# Reading a nanobody interface, substitution by substitution

The starting design is a nanobody modelled against the strands and loops of a forkhead-associated protein from Chloroflexus.

Target sequence: MSRELTLIGVSGSRTGQQIVVNRRSMVIGSARQCDIVLHDRQVLERHAEIVQALERWFVAPLDGSALVALNGQRISSRQRLQNGDLLSIGSATFKVADR

Starting nanobody sequence: EVQLVESGGGLVQPGGSLRLSCAASGRTSSIDIMAWYRQAPGKGRELVAGILNSGSPHYADSVKGRFTISRDNAKNTLYLQMNSLRPEDTAVYYCVALLLTPVGGPGSGSLDTDYWGQGTLVTVSS

This is the structural model for those sequences.
Amino acid sequence: MSRELTLIGVSGSRTGQQIVVNRRSMVIGSARQCDIVLHDRQVLERHAEIVQALERWFVAPLDGSALVALNGQRISSRQRLQNGDLLSIGSATFKVADR
Amino acid sequence: EVQLVESGGGLVQPGGSLRLSCAASGRTSSIDIMAWYRQAPGKGRELVAGILNSGSPHYADSVKGRFTISRDNAKNTLYLQMNSLRPEDTAVYYCVALLLTPVGGPGSGSLDTDYWGQGTLVTVSS
């Protein structure tokens, strides 16, 4: 059962771009092997992960030093992503579209 | 390994309430997400509610406002308070624990492992 989640770049290197999250687990980071490669400031090699679990989408930092914020609030553990959320990965910010 | 044992099911009249419990044992510190699923006769399993280890809950639209999920991490126990029960809530209710284990390497996502209890029957009938 696959749904798609879209990240719409609102600031940073992906401004104006749409990234489709179409796998159950996608890793975000600066390493070229990541599913979503970002070279924005403060993005670690393996920074965050978006997963689909229990029919919902979640985001988690993959390292204690990874700067991940949801609606302006830094998170240290897995949090649910909802339509309209603002997700920041290091210095890059995306609007979440879950439709 | 994680083991899950549900309790609290039974026969109840429409409009009534039940409280389900799920005792978790084994490798409980690795549990990321817990949830209740249900399966009515002749239907597939459907998500009822889930809860993160942080305590953040989410619900299926059909139960929102009537059911409350909670967890007691000290007792390793998941709860579902079911109020205003309807005949369509009749189902076997399953406790589910999800372990999301990061694997190494930059492009390697988490492996997910889910554990299911044996279920507890809830019948809502006059």
């Amino acid at each position: 059962m696959s749904r798609e989640l879209t990240l719409i770049g609102v600031s940073g290197s992906r401004t104006g771009q749409q990234i489709v999250v179409n796998r159950r687990s996608m890793v975000i980071g600066s390493a070229r092997q990541c599913d979503i490669v970002l070279h924005d400031r403060q993005v670690l090699e393996r920074h965050a992960e978006i997963v689909q679990a229990l029919e919902r989408w979640f985001v988690a930092p993959l390292d204690g030093s990874a700067l991940v914020a949801l609606n302006g609030q830094r998170i240290s553990s897995r949090q649910r992503l909802q339509n309209g959320d603002l997700l920041s990965i290091g210095s890059a910010t995306f609007k979440v579209a879950d439709r | 390994e994680v083991q899950l044992v549900e309790s609290g099911g039974g026969l109840v009249q429409p409009g009534g309430s039940l409280r389900l419990s799920c005792a978790a044992s084994g490798r409980t510190s690795s549990i990321d997400i817990m949830a209740w699923y249900r399966q009515a006769p002749g239907k597939g399993r459907e998500l009822v509610a889930g809860i993160l280890n942080s305590g953040s809950p989410h619900y299926a639209d059909s139960v929102k406002g009537r059911f409350t999920i909670s967890r007691d991490n000290a007792k390793n126990t998941l709860y579902l308070q079911m109020n205003s029960l309807r005949p369509e809530d009749t189902a076997v209710y399953y406790c589910v624990a999800l372990l999301l284990t990061p694997v190494g390497g930059p492009g390697s996502g988490s492996l997910d492992t889910d554990y299911w209890g044996q279920g507890t029957l809830v019948t809502v009938s006059s």

Numbering is sequential along each chain and follows no antibody scheme. The binder's CDR1 and CDR2 loops cover target Leu54 and Phe58, while binder Asp32 pairs with target Arg78. CDR3 hydrogen-bonds to target Ser25, Arg46 and Glu49. All structures and outcomes here are computed, so experiments might show something different. Each trial modifies the best design so far, called the parent.

## 1. D32Q+Y59E

Does D32Q+Y59E leave predicted affinity intact? No, it drops sharply, and the parent stays.

In CDR1, Gln32 lacks the charge that paired with target Arg78. In CDR2, glutamate replaces a tyrosine that grazed target Arg56. The lost salt bridge may matter, but the variant has no reliable pose to inspect.

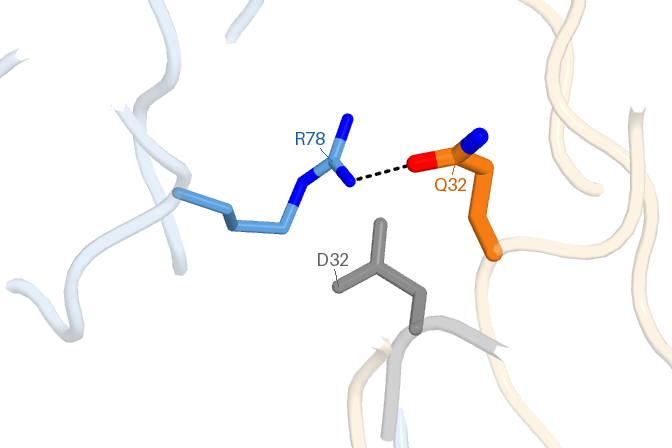
D32Q beside target Arg78, with the old side chain gray, the new one orange and the target blue. Here and below, any dashes link polar atoms that lie close in one sampled model; a bond that most other predictions lack is treated as absent in the text.

## 2. I33M+S108A

How does I33M+S108A compare with the parent? It is predicted to bind better and becomes the new parent.

In CDR1, Met33 keeps isoleucine's contacts with target Leu54 and Phe58 and adds Ala53 and Arg78. In CDR3, Ala108 retains the backbone hydrogen bond to target Arg46. Methionine's longer, flexible chain plausibly helps, though neither substitution is tested alone.

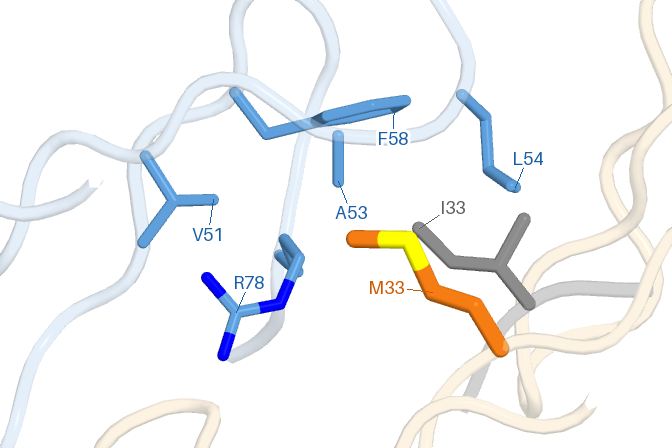
I33M among target Ala53, Leu54, Phe58 and Arg78.

## 3. G50Y+G107Q

Would G50Y+G107Q be worth keeping? No, predicted binding declines steeply.

Gly50 in CDR2 lies just within reach of target Leu54, as Gly107 in CDR3 does of target Arg46. Tyrosine may be too bulky at position 50, but without a dependable pose the cause remains open.

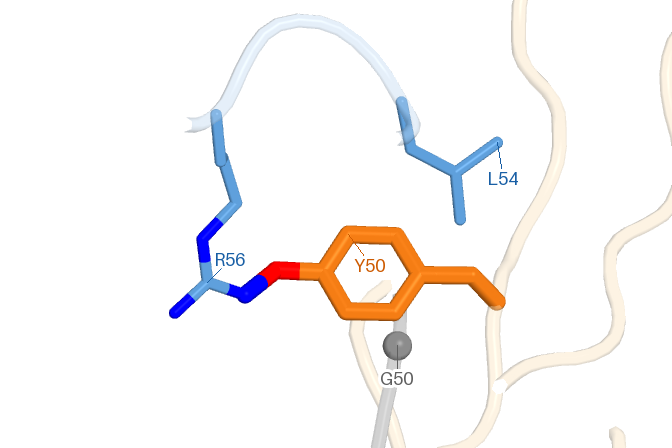
G50Y near target Leu54 and Arg56.

## 4. L52W+G109P

Does L52W+G109P preserve modelled affinity? No, it falls heavily, and the pair is dropped.

Leu52 in CDR2 rests against target Phe58 and Arg78, while Gly109 in CDR3 skims target Leu62 and Arg78. Tryptophan could crowd the interface, or proline could restrict the loop. No trustworthy pose emerges to settle this.

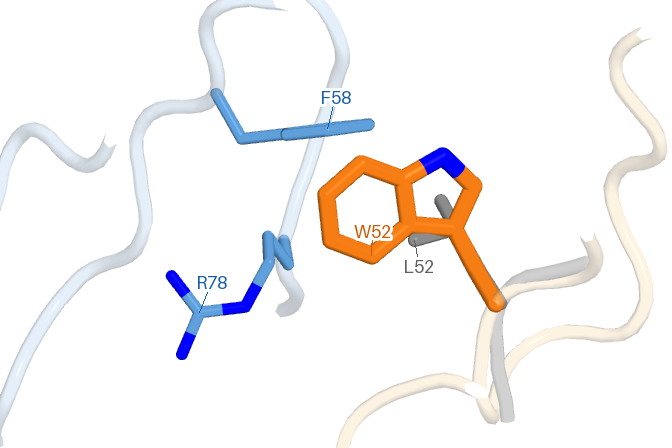
L52W near target Phe58 and Arg78, with the variant laid onto the parent's pose.

## 5. A108Q+L111K

How does A108Q+L111K measure up? Its predicted affinity closely matches that of the parent, which stays.

In CDR3, Gln108 keeps the backbone bond to target Arg46. Lys111 gives up leucine's packing against target Val51 and its backbone bond to Glu49. New contacts from binder Ser110 and Asp112 to target Arg24 may compensate.

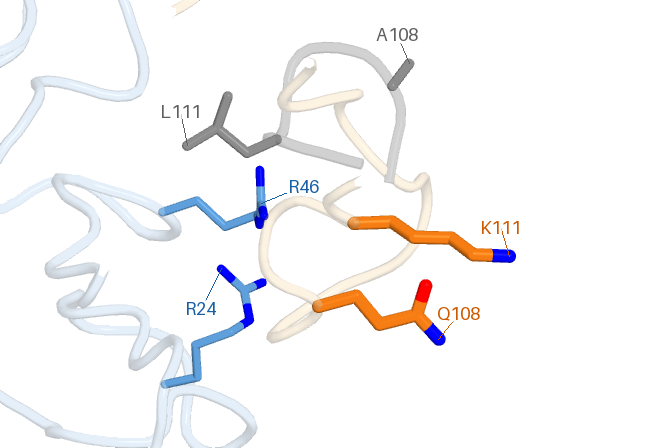
A108Q+L111K near target Arg24 and Arg46, with the parent laid onto the new pose.

## 6. L98V+D112V

Is L98V+D112V worth adopting? Yes, predicted binding improves greatly, and both CDR3 substitutions carry forward.

Val98 touches target Ala53 as well as Leu54, which leucine already reached. Val112 settles against target Arg24, which aspartate only brushed, and binder Leu100 gains contact with target Val51. Compact nonpolar side chains may seat the loop better, since even arginine offers a hydrocarbon stem to lean on.

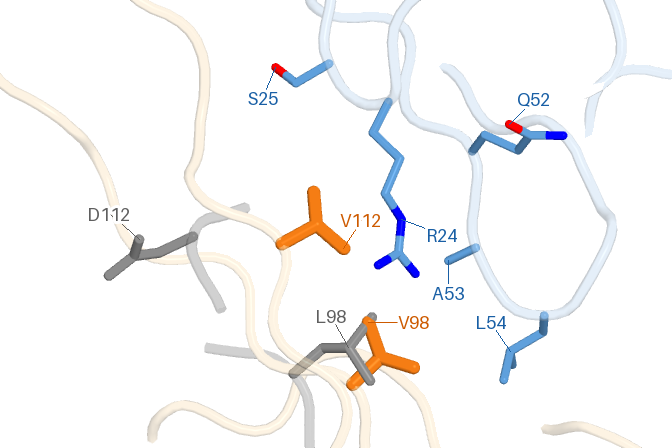
L98V+D112V beside target Arg24, Ala53 and Leu54.

## 7. V98Y+L100E

Does predicted affinity survive V98Y+L100E? No, it plunges, so the parent stays.

In the parent's CDR3, Val98 and Leu100 cover target Ala53, Leu54 and Val51. A large ring and a negative charge could each disturb this nonpolar patch, although the variant cannot be placed with confidence.

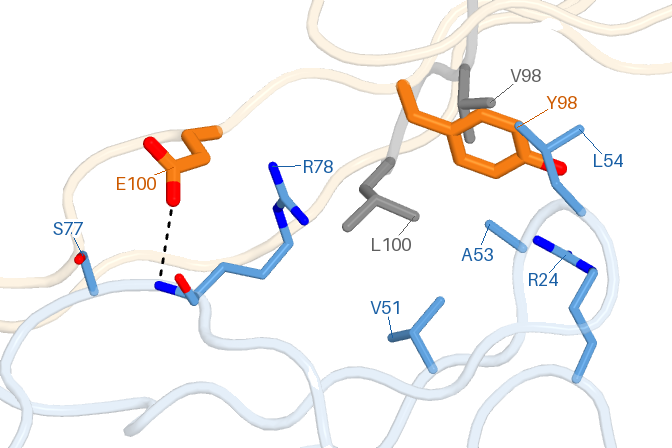
V98Y+L100E near target Val51, Ala53, Leu54 and Arg78.

## 8. H58F+G107Y

Where does H58F+G107Y stand against the parent? It is predicted to bind better and takes over as parent.

In CDR2, binder Phe58 keeps histidine's contact with target Arg56 and adds Leu54 and the target's own Phe58. In CDR3, where glycine made only glancing contacts, Tyr107 lies against target Ala31, Gln33, Cys34, Glu45 and Arg46 and hydrogen-bonds to Glu45. Together, the rings seem to outweigh the loss of binder Ala108's backbone bond to target Arg46.

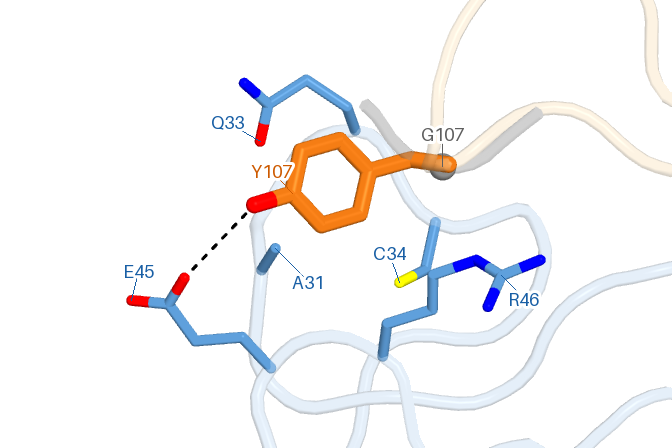
G107Y among target Ala31, Gln33, Cys34, Glu45 and Arg46.

## 9. L52H+G109L

Should L52H+G109L be kept? No, modelled binding becomes much weaker.

The more polar His52 in CDR2 largely loses leucine's packing against target Phe58 and Arg78. In CDR3, Leu109 presses against target Ser25, Met26 and Val27, where glycine hardly reached, but binder Tyr107 loses target Cys34. The added contacts apparently cannot replace those disturbed.

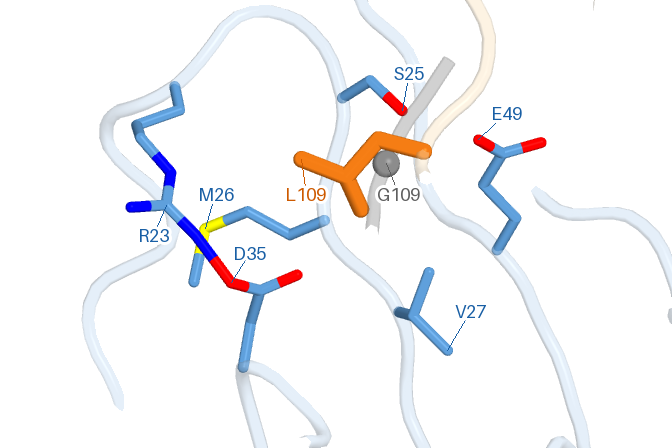
G109L beside target Ser25, Met26 and Val27.

## 10. L52Y+V112I

Does L52Y+V112I maintain computed affinity? No, it drops, and the parent remains.

Tyr52 retains leucine's contacts and hydrogen-bonds to the backbone of target Arg80, while Ile112 reaches target Val51 as well as Arg24. Elsewhere, binder Met33 loses target Ala53, binder Phe58 loses target Arg56, and framework Tyr37 shifts its hydrogen bond from target Glu55 to the Leu54 backbone. The extra bulk may unsettle neighbouring contacts.

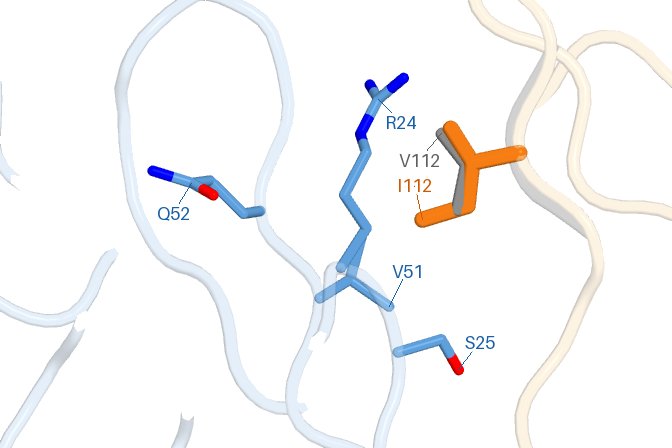
V112I near target Arg24 and Val51.

## 11. L100Y+Y107S

How does L100Y+Y107S fare against the parent? It falls far short in predicted affinity and is set aside.

Binder Tyr100 keeps target Val51 and adds Arg78. Ser107, however, retains only target Gln33 from tyrosine's broad footprint and loses the bond to Glu45. Removing that ring is the likelier cause.

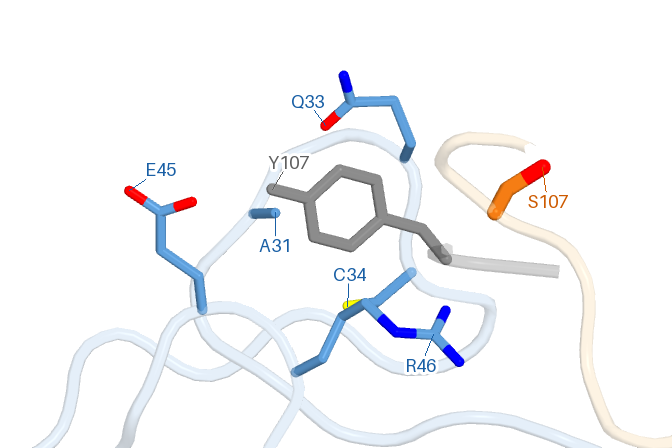
Y107S beside target Gln33, Glu45 and Arg46.

## 12. D32E+S110K

Would adopting D32E+S110K pay off? Not especially; predicted binding barely changes, and the parent stays.

Glu32 preserves the salt bridge to target Arg78, suggesting that either acid serves. In CDR3, Lys110 keeps the backbone bond to target Ser25 and trades serine's hydrogen bonds with Glu49 for a salt bridge. Repulsion from nearby target Arg46 may cancel any benefit.

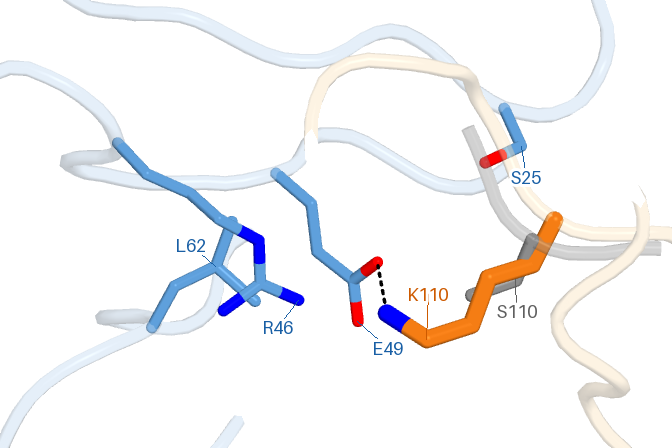
S110K among target Ser25, Arg46 and Glu49.

## 13. V98K+A108M

Does V98K+A108M leave expected affinity intact? No, it declines sharply, and neither substitution is kept.

Lys98 still meets target Leu54 but loses Ala53 and brings a positive charge near Arg24, probably an unfavorable pairing. Met108, like alanine, only skirts the target. Binder Tyr107 also loses its bond to target Glu45.

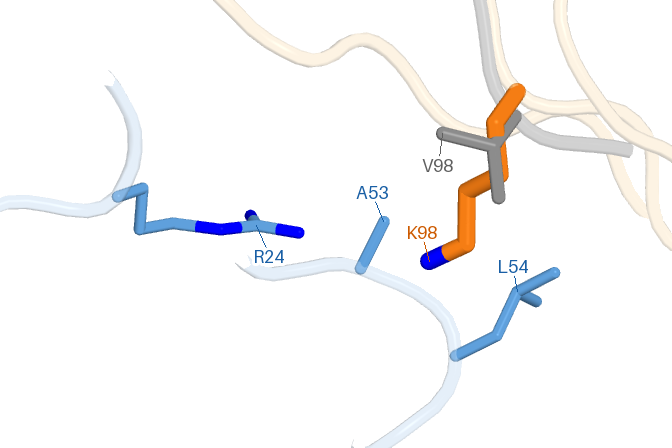
V98K near target Arg24, Ala53 and Leu54.

## 14. V98Y+A108V

How does V98Y+A108V compare in modelled affinity? It falls short, leaving the parent in place.

Tyr98 keeps valine's contacts with target Ala53 and Leu54, and Val108 remains peripheral. Binder Tyr107 and Gly109 gain backbone bonds to target Asp35, but Tyr107 lets go of target Glu45, suggesting a costly loop shift. Since Tyr98 can be placed here, L100E may have contributed to the larger loss in trial 7, although the parents differ.

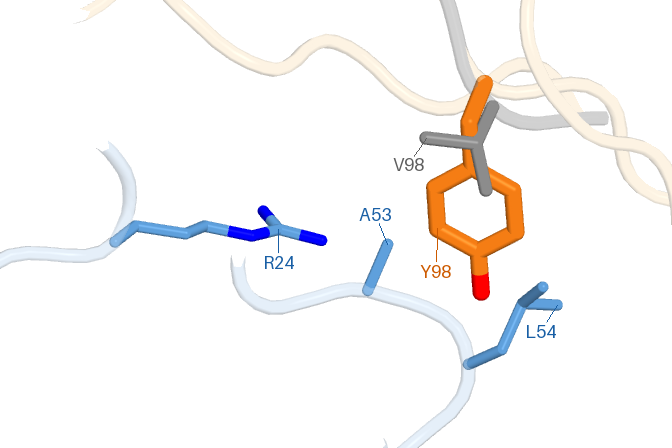
V98Y beside target Arg24, Ala53 and Leu54.

## 15. S110N+D114N

Is S110N+D114N worth carrying forward? Not particularly; predicted binding is about the same, so the parent stands.

Asn110 still hydrogen-bonds to target Ser25 and Glu49, though it loses serine's backbone bond to the latter. Further along CDR3, Asp114 scarcely reached target Arg24 and Asn114 makes no stable contact, so little seems to be at stake there.

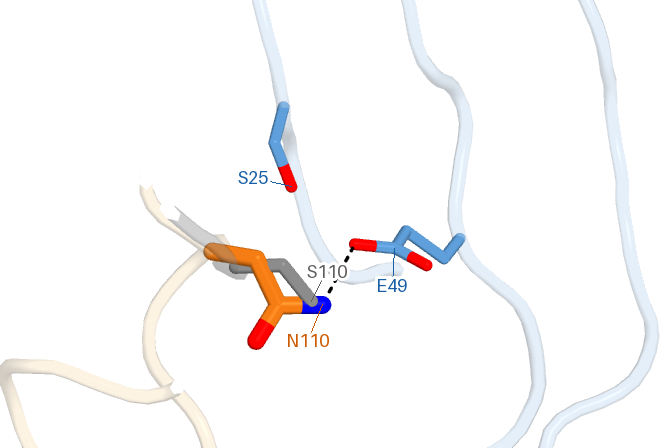
S110N near target Ser25 and Glu49.

## 16. F58P+Y107R

Does F58P+Y107R preserve predicted affinity? No, it decreases, and the parent is retained.

Binder Pro58 merely brushes target Arg56, giving up the ring's packing there and against target Leu54 and Phe58. Arg107 exchanges tyrosine's contacts for a salt bridge with target Asp35, which apparently does not make up for losing both rings.

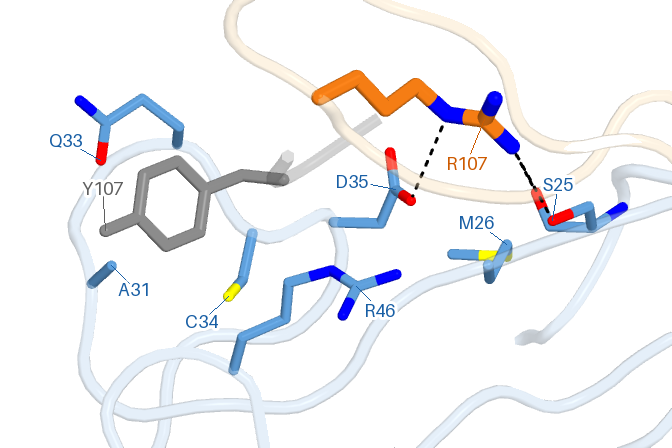
Y107R among target Ala31, Gln33, Asp35 and Arg46.

## What this target wants

The best design comes from trial 8 and carries I33M+H58F+L98V+G107Y+S108A+D112V. It is predicted to bind far better than the start, with a confidently modelled interface.

Final nanobody sequence: EVQLVESGGGLVQPGGSLRLSCAASGRTSSIDMMAWYRQAPGKGRELVAGILNSGSPFYADSVKGRFTISRDNAKNTLYLQMNSLRPEDTAVYYCVAVLLTPVGGPYAGSLVTDYWGQGTLVTVSS

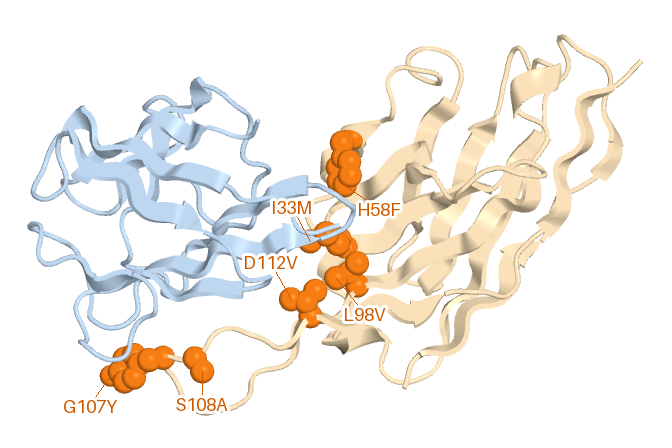
The whole final complex, with the target pale blue, the binder pale orange and side chains that differ from the start as orange spheres.

The predictions favor nonpolar cover over target Val51, Ala53, Leu54 and Phe58, supplied by binder Met33, Ala35, Leu52, Phe58, Val98 and Leu100, with Val112 against target Arg24. They also favor tyrosine at binder position 107, where it combines broad packing with a hydrogen bond to target Glu45. An acid at position 32 suits target Arg78, while position 110 accepts serine, asparagine or lysine as a partner for target Glu49.

The predictions disfavor rings at binder position 52, bulk or charge at 98, and removal of the rings at 58 and 107. Tyrosine at 50, glutamate at 100 and replacements for Gly109 also accompany large predicted losses. Because substitutions always come in pairs here, each preference is an inference. Overall, the models favor side chains that extend the packing while leaving the main existing contacts in place.